Fitting a minibinder to a DUF2958 protein surface

How does a small protein cover exposed hydrophobic side chains without stranding the charges beside them? That is the problem posed by this site on a DUF2958 domain-containing protein from Caulobacteraceae. Its strands and loops mix leucines, prolines and aromatic rings with acidic and basic groups, which need new partners wherever a binder displaces water.

Target sequence: MSLRFTVRQLARLHKNWAAMEAARETGGAFDPEPVVKVFTPDAGATWLIAAACPEGRLAFGVADLGQGFVEVGDVDLHELAAVRGRLGLPVEIDRWFRADRSLWTYQRQGAATGRLIT

Starting minibinder, 72 residues: SEEAARALEALVAELKEAIDNGDKEGAREAARRMLEYAPVNDVKYVVLNILKSDFSEERGEAFKKVLMEELQ

Predicted complex (target, then binder):
């Protein structure tokens, strides 16, 4: 089962991906608000996705895999869609998520506490 | 098992729909049926995680007491 982002979420994710690529080319900063929260209902993992490639596989965000680390990095959306927790439940999109911090603010606060607080 | 995971996934969807609709009895029933497929502590974990992650704080708190009582 693949993750299904809304049309509005995809538009924001694609726009942020283009901005990320432009920033990498120019050496500029890239620190948008995350767009989508994905979580494991039967485990302790959370991802905040800030950008996704239009091809639909590569994404970028901050993740807490339940191991005490909160890290920004690449996310493979096909691998994410296949994640299951201990009851075999798929990951879910948090329909109520609204970012209130930028990507790197989430990471810094998460690193300080060992948990991604959303 | 694969069958149990599918049943739980469907019950999670039913739980979320009941919460969206303000249907406390529907939410109780969905949570109770999850116990047919998983131990109570696992069901509690999943329900709490969904309430915390998939709903506003106000909506999640409104259903927390009802669902934890059902799963006692």
């Amino acid at each position: 089962m693949s993750l299904r982002f809304t049309v509005r979420q995809l538009a924001r994710l694609h726009k942020n991906w283009a901005a990320m690529e432009a920033a990498r080319e120019t050496g500029g900063a890239f620190d948008p608000e995350p767009v989508v929260k994905v979580f494991t209902p039967d485990a302790g993992a959370t991802w905040l996705i800030a950008a996704a490639c239009p091809e639909g596989r590569l994404a970028f965000g901050v993740a807490d895999l339940g191991q005490g680390f909160v890290e920004v990095g690449d996310v493979d959306l096909h691998e994410l869609a296949a994640v299951r927790g201990r009851l075999g439940l798929p990951v879910e999109i948090d329909r109520w998520f609204r970012a209130d911090r930028s990507l790197w603010t989430y990471q810094r606060q998460g690193a300080a506490t060992g948990r991604l607080i959303t | 098992s694969e069958e149990a995971a599918r049943a739980l996934e469907a019950l999670v969807a039913e739980l979320k729909e009941a919460i969206d609709n303000g249907d406390k009895e529907g939410a109780r029933e969905a949570a109770r049926r999850m116990l047919e497929y998983a131990p109570v502590n696992d069901v509690k974990y999943v329900v709490l995680n969904i309430l915390k992650s998939d709903f506003s704080e106000e909506r999640g708190e409104a259903f927390k007491k009802v669902l934890m009582e059902e799963l006692q």

At the outset, binder helix 1 lies along the target loop from Leu87 to Arg95. Helix 3 covers the target's Phe39 to Ala43 and reaches its Arg86, and the following binder loop meets target Arg95 and Trp96.

All structures and outcomes here are computed predictions of interface quality, untested by experiment. Each trial makes several swaps in the incumbent, the best binder so far.

Trial 1. The pair p.Tyr45Phe/p.Ser53His is predicted to be neutral, so the starting design stays. On helix 3, Phe45 still rests against target Asp42 and Ala43, but loses contact with Arg86 and lacks the hydroxyl that bonded to the Ala43 backbone. His53 keeps target Phe39 and adds a hydrogen bond to Lys37. Gains and losses may cancel.

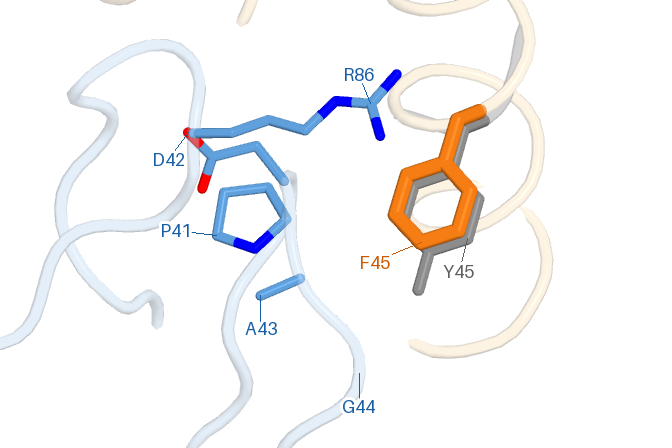
The p.Tyr45Phe swap, old side chain gray and new orange, with target Asp42, Ala43 and Arg86 in blue. The close-ups each come from a single predicted structure, whose polar contacts are dashed; the text counts only contacts that most of the models share.

Trial 2. With p.Asp54Asn/p.Phe55Tyr, the design scores above the start and becomes the incumbent. In the binder loop, Asp54 formed a salt bridge with target Arg95 but sat near the negative Glu92. Neutral Asn54 hydrogen-bonds to both, and through its backbone to target Trp96. Position 55 only grazes the target with either ring, so relief of repulsion is a plausible, though not isolated, cause.

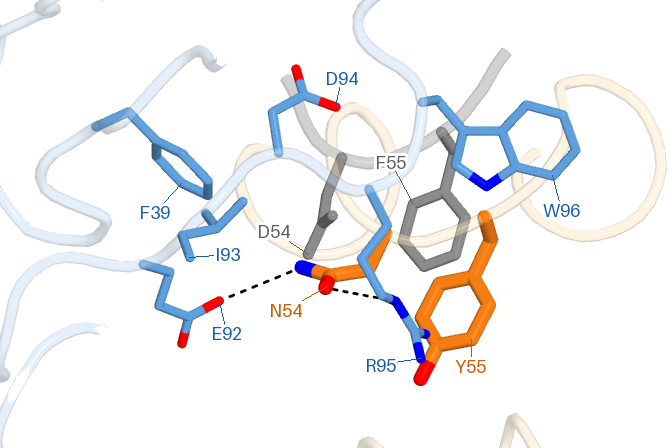
The p.Asp54Asn/p.Phe55Tyr swaps beside target Glu92, Arg95 and Trp96.

Trial 3. The set p.Glu9Tyr/p.Ser53Met/p.Asn54Arg/p.Tyr55Ile scores far below the incumbent. Arg54 trades hydrogen bonds with target Glu92 and Arg95 for a positive charge close to that arginine. Met53 reaches target Lys37 but loses a backbone hydrogen bond to Arg95. Repulsion may contribute, although four swaps share the result.

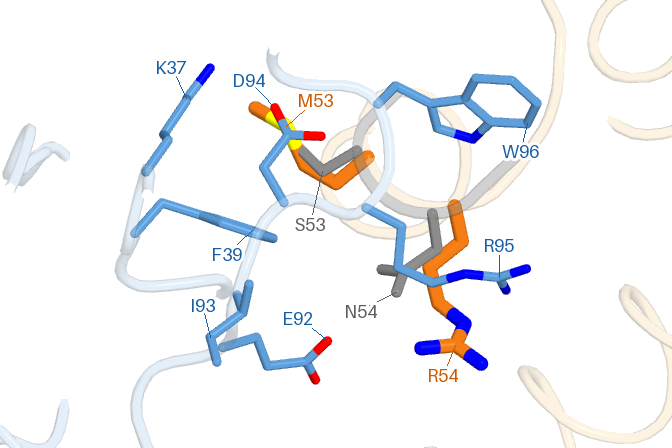
The p.Ser53Met/p.Asn54Arg swaps with target Lys37, Phe39 and Arg95.

Trial 4. Combining p.Leu8Phe/p.Asp20Val/p.Ala38Leu/p.Asp42Asn is predicted to be strongly deleterious. Binder Asp20 and Asp42 give up their salt bridges to target Arg95 and Arg86, respectively, and the binder settles into a different pose. Phe8 and Leu38 touch more of the target, apparently without compensating for the lost charge pairs.

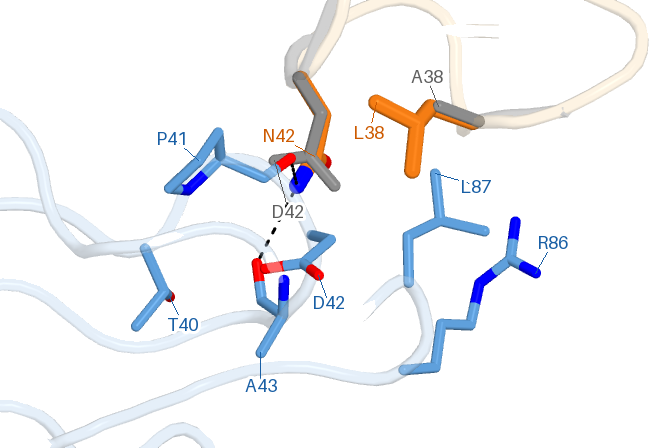
The p.Ala38Leu/p.Asp42Asn swaps near target Pro41, Arg86 and Leu87, with the old binder laid onto the new pose.

Trial 5. The variant p.Glu9Arg/p.Asn54Asp scores far below the incumbent. Arg9 on helix 1 still touches target Pro90, but brings positive charge near Arg84. Asp54 recovers its salt bridge with target Arg95 along with its proximity to Glu92. Both swaps put like charges together, a likely cost.

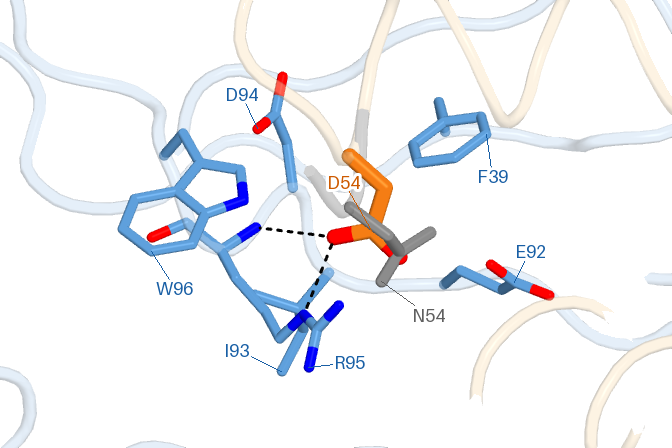
The p.Asn54Asp swap with target Glu92 and Arg95.

Trial 6. Introducing p.Val46Trp/p.Ser53Tyr is predicted to be highly deleterious. Val46 sat against target Pro41, Asp42 and Leu89, where a tryptophan may simply be too large. The variant cannot be placed reliably, so its contacts are unknown.

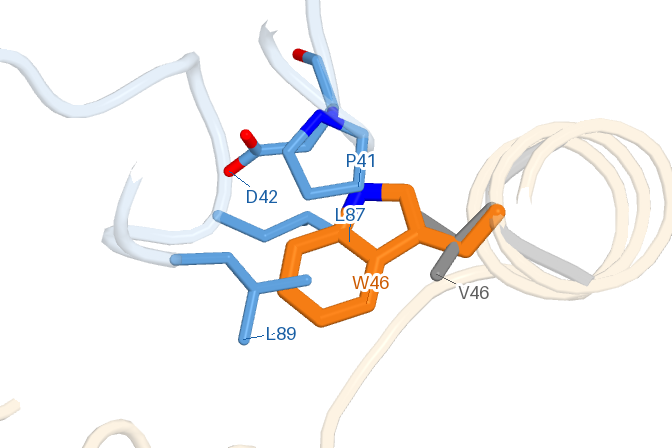
The p.Val46Trp swap, overlaid on the earlier pose, with target Pro41, Asp42 and Leu89.

Trial 7. The pair p.Lys24Glu/p.Ser53His is predicted to be beneficial and is carried forward. His53 retains serine's packing against target Phe39 and Asp94, and exchanges a backbone bond to Arg95 for packing and a hydrogen bond with Lys37. Binder Ile50 also gains contact with target Phe39. A polar ring seems suited to this mixed patch, though Glu24, off the interface on helix 2, may contribute too.

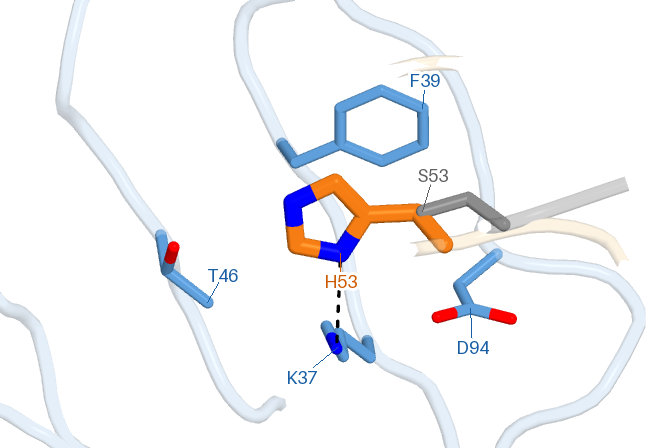
The p.Ser53His swap with target Lys37, Phe39 and Asp94.

Trial 8. With p.Leu8Val/p.Lys16Gly/p.Ala38Ser/p.His53Asn, the design scores far below the new incumbent. Gly16 loses the salt bridge to target Glu92 and may loosen helix 1. Val8 and Ser38 largely withdraw from target Leu87, while Asn53 keeps the bond to Lys37 but packs less widely. Any of these losses could matter.

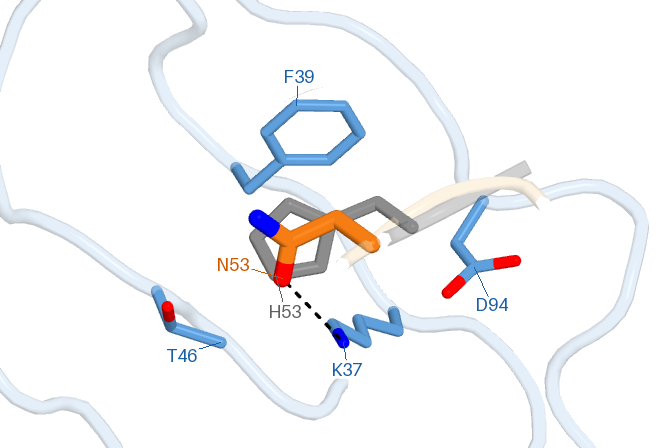
The p.His53Asn swap beside target Lys37, Phe39 and Asp94.

Trial 9. The swaps p.Ile50Tyr/p.His53Tyr are predicted to be strongly deleterious. Both original residues met target Phe39 from neighboring turns of helix 3. Two tyrosines may crowd that spot, but no dependable arrangement emerges to check the idea.

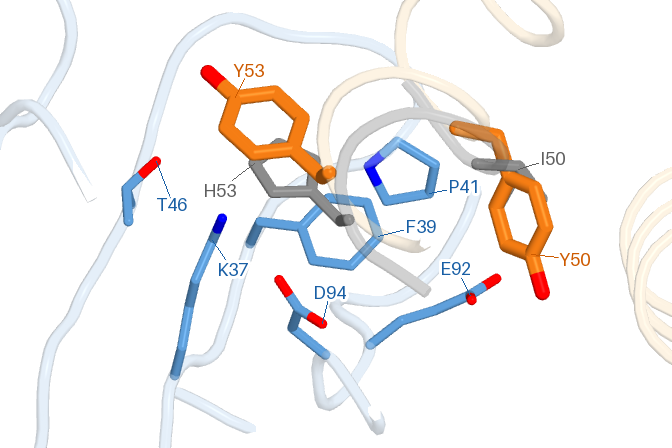
The p.Ile50Tyr/p.His53Tyr swaps with target Lys37, Phe39 and Pro41.

Trial 10. The combination p.Leu8Ile/p.Ile50Asp/p.Asn54Trp/p.Ser56Leu scores far below the incumbent. Asp50 replaces hydrophobic contact with target Phe39 by a negative charge near Glu92, probably a poor exchange. Trp54 lies against target Arg95 and Trp96 but drops the hydrogen bond to the Arg95 backbone. Ile8 moves from target Leu87 to Leu89, and Leu56 leaves Trp96.

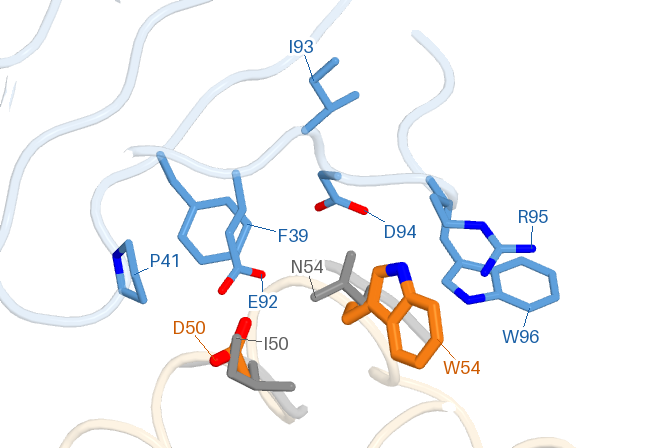
The p.Ile50Asp/p.Asn54Trp swaps with target Phe39, Glu92, Arg95 and Trp96.

Trial 11. Making p.Lys16Arg/p.Ser56Gly is predicted to be highly deleterious. Arg16 preserves the salt bridge to target Glu92, while Gly56 only brushes target Trp96, where serine made firm contact. Glycine might make the loop floppier, but the contacts hardly explain so large a drop.

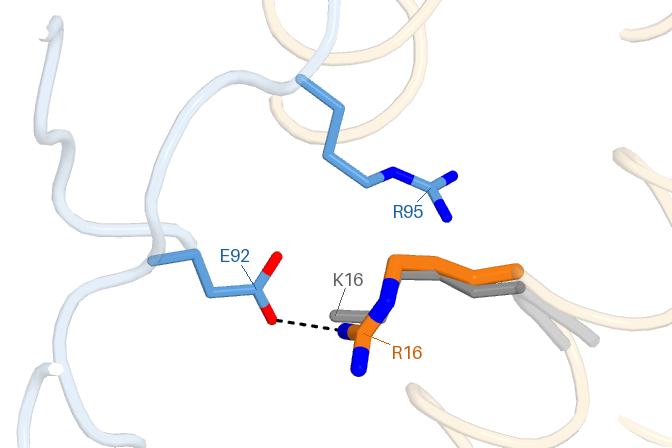
The p.Lys16Arg swap with target Glu92 and Arg95.

Trial 12. The pair p.Asp42Trp/p.Asn49Met scores far below the incumbent. Binder Asp42 paired with target Arg86, and Asn49 hydrogen-bonded to the backbone of target Pro41. The replacements lack the charge and the amide responsible, which may be why the binder's placement becomes uncertain.

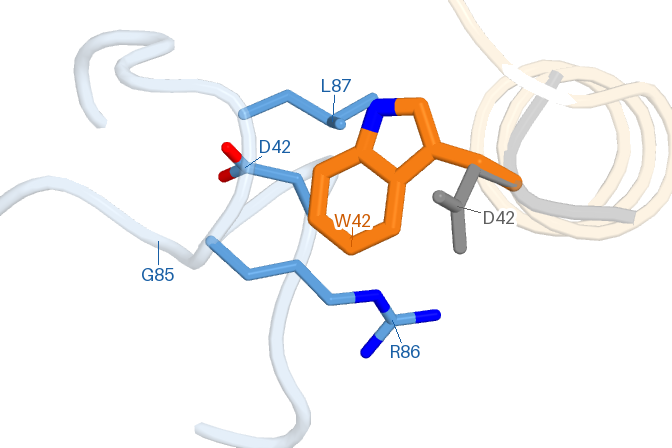
The binder's p.Asp42Trp swap, overlaid on the earlier pose, near target Arg86 and Leu87.

Trial 13. The set p.Val12Ile/p.Tyr45Phe/p.Lys52Arg/p.Glu57Pro scores above the incumbent and replaces it. Ile12, one carbon larger, settles against target Leu89, which valine scarcely reached. Phe45 loses the bond to the backbone of target Ala43 but adds contact with Arg86. Pro57 skims target Trp96, and Arg52 has no lasting partner. Closer hydrophobic packing may explain the gain, though no single swap can claim it.

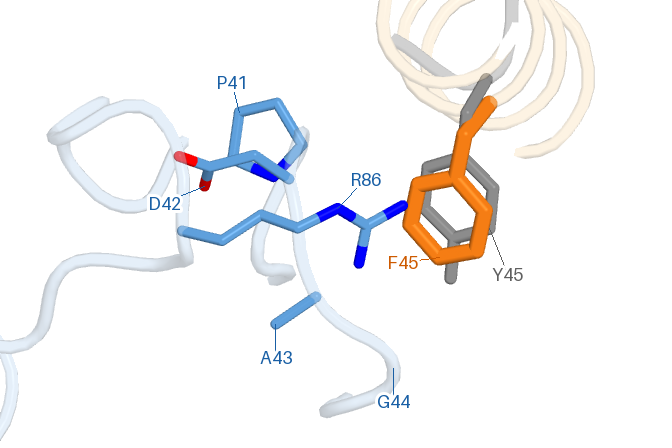
The p.Tyr45Phe swap among target Asp42, Ala43 and Arg86.

Trial 14. On helix 3, p.Val46Met/p.Asn49Val is predicted to be deleterious. Val49 touches target Phe39 and Pro41 but cannot reproduce asparagine's hydrogen bonds to the Pro41 and Ala43 backbone. Met46 loses target Asp42, and binder Ile50 and His53 also shed contacts. Hydrophobic side chains seem a poor substitute where target backbone needs a polar partner.

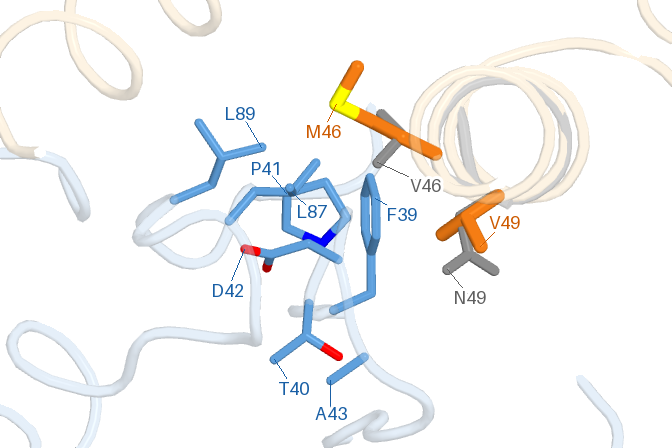
The p.Val46Met/p.Asn49Val swaps with target Phe39, Pro41, Ala43 and Leu89.

Trial 15. With p.Leu8Phe/p.Arg52Trp, the design scores far below the incumbent. Phe8 reaches target Leu89 as well as Leu87, while position 52 stays off the interface. Farther away, binder Lys16 and Asn54 lose contacts with target Arg95, suggesting that the added bulk disturbs the fit.

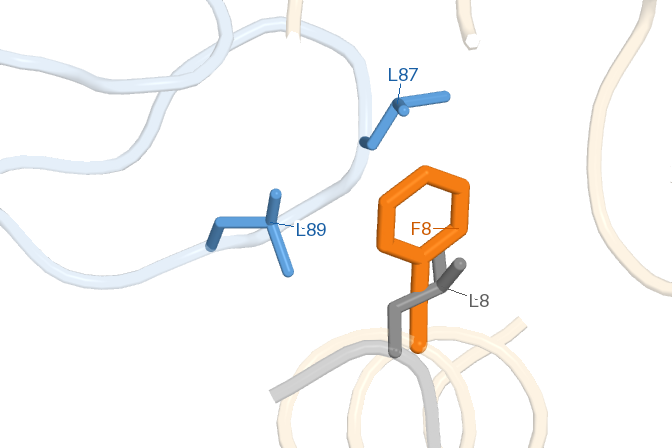
The p.Leu8Phe swap with target Leu87 and Leu89.

Trial 16. The swaps p.Leu8Tyr/p.Asp20Glu are predicted to be strongly deleterious. Leu8 lay against target Leu87, and Asp20 paired with target Arg95. Tyrosine adds bulk and polarity, and glutamate keeps the charge on a longer arm. The modelled complex is too uncertain to show which matters.

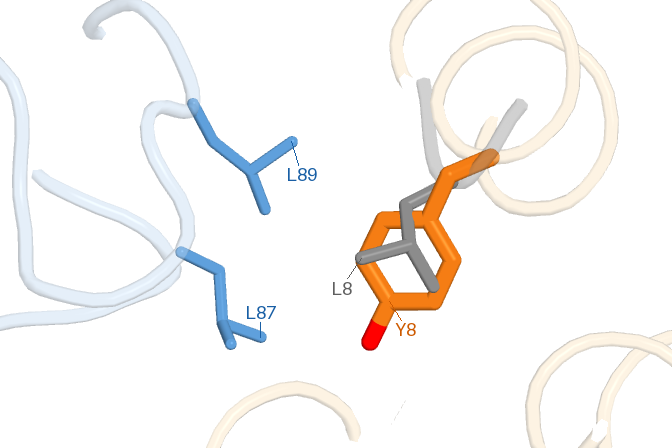
The p.Leu8Tyr swap beside target Leu87 and Leu89.

Trial 17. The variant p.Asp42Gly/p.Val46Ser scores far below the incumbent. Gly42 forfeits the salt bridge to target Arg86 and most contact with Leu87. Ser46 bonds to the backbone of target Pro41 but abandons valine's packing against Pro41, Asp42 and Leu89. The new bond apparently cannot repay those losses.

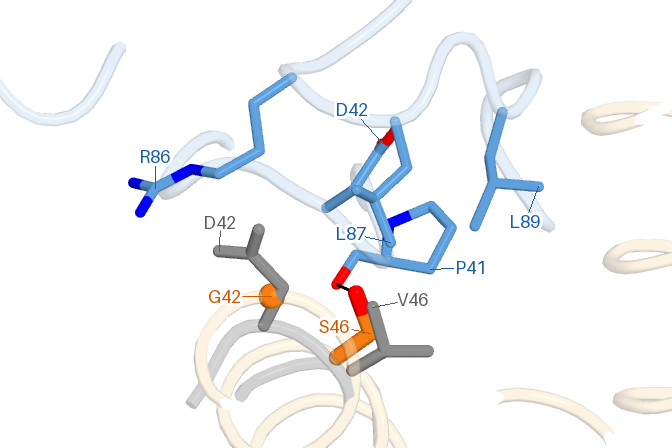
The p.Asp42Gly/p.Val46Ser swaps with target Pro41, Arg86, Leu87 and Leu89.

Trial 18. Together, p.Asn49Ala/p.His53Phe are predicted to be highly deleterious. Ala49 still touches target Pro41, and Phe53 still meets target Lys37 and Phe39, but both side chains lose their hydrogen bonds. Binder Asn54 also releases the backbone of target Arg95. Packing alone seems insufficient here.

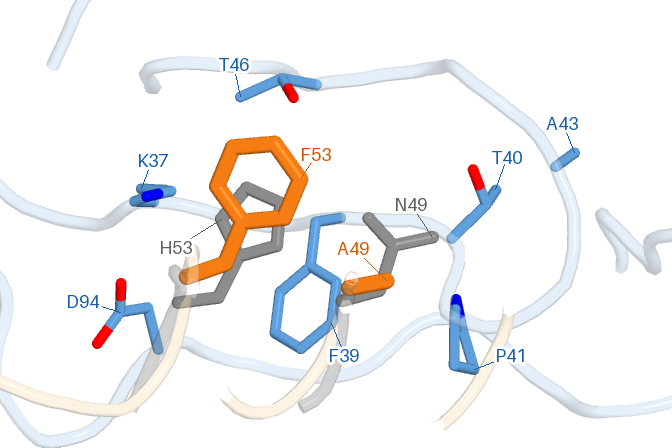
The p.Asn49Ala/p.His53Phe swaps with target Lys37, Phe39, Pro41 and Ala43.

Trial 19. The pair p.Leu8Val/p.Asp20Thr scores far below the incumbent. Val8 shifts from target Leu87 to Leu89, and Thr20 loses the salt bridge to target Arg95. Binder Ile12, Lys16 and Asn54 lose contacts too, consistent with helix 1 and the loop sitting less snugly.

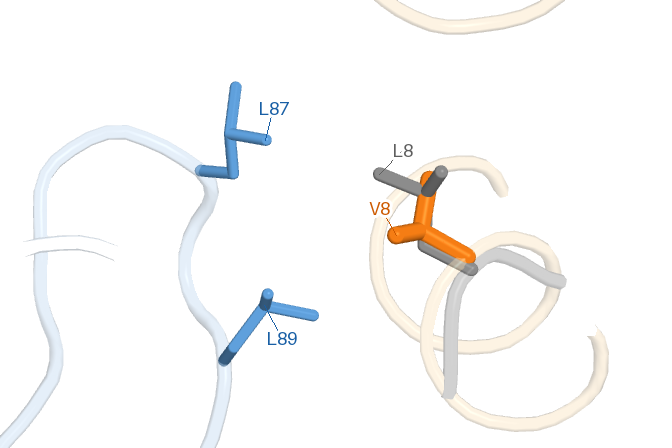
The p.Leu8Val swap with target Leu87 and Leu89.

The best design overall comes from trial 13 and also carries the swaps of trials 2 and 7, giving p.Val12Ile/p.Lys24Glu/p.Tyr45Phe/p.Lys52Arg/p.Ser53His/p.Asp54Asn/p.Phe55Tyr/p.Glu57Pro. It scores far above the start, with a confidently predicted interface.

Final sequence: SEEAARALEALIAELKEAIDNGDEEGAREAARRMLEYAPVNDVKFVVLNILRHNYSPERGEAFKKVLMEELQ

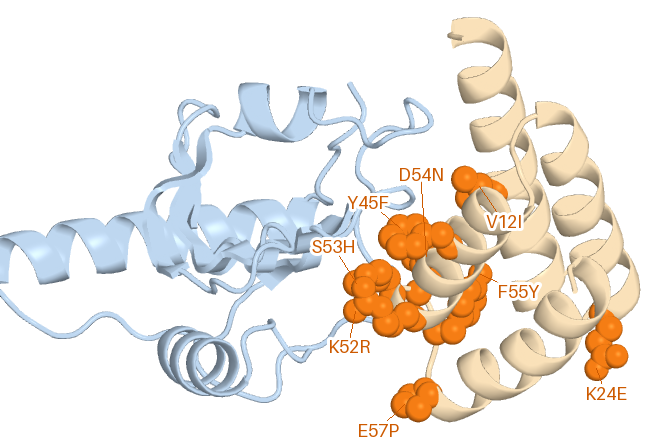
The final complex, target pale blue and binder pale orange, with side chains that differ from the start as orange spheres.

For this target, the predictions favor a hydrophobic center of moderately sized side chains: binder Leu8 and Ala38 on target Leu87, Ile12 and Val46 on target Leu89, and Ile50 on target Phe39. Alongside them, the binder's Phe45 ring covers target Asp42, Ala43 and Arg86.

Around that center, they favor matched polar partners. Binder Lys16, Asp20 and Asp42 pair with target Glu92, Arg95 and Arg86, respectively. Neutral amides at binder positions 49 and 54 bond to target backbone, His53 combines packing with a hydrogen bond to target Lys37, and Ser56 rests against target Trp96.

Because the swaps came in groups, the warnings are inferences. The predictions disfavor aromatic or beta-branched replacements for binder Leu8, much larger or polar residues at 46, like charges near target Glu92 or Arg95, and giving up salt bridges or Asn49's hydrogen bonds for extra hydrophobic bulk.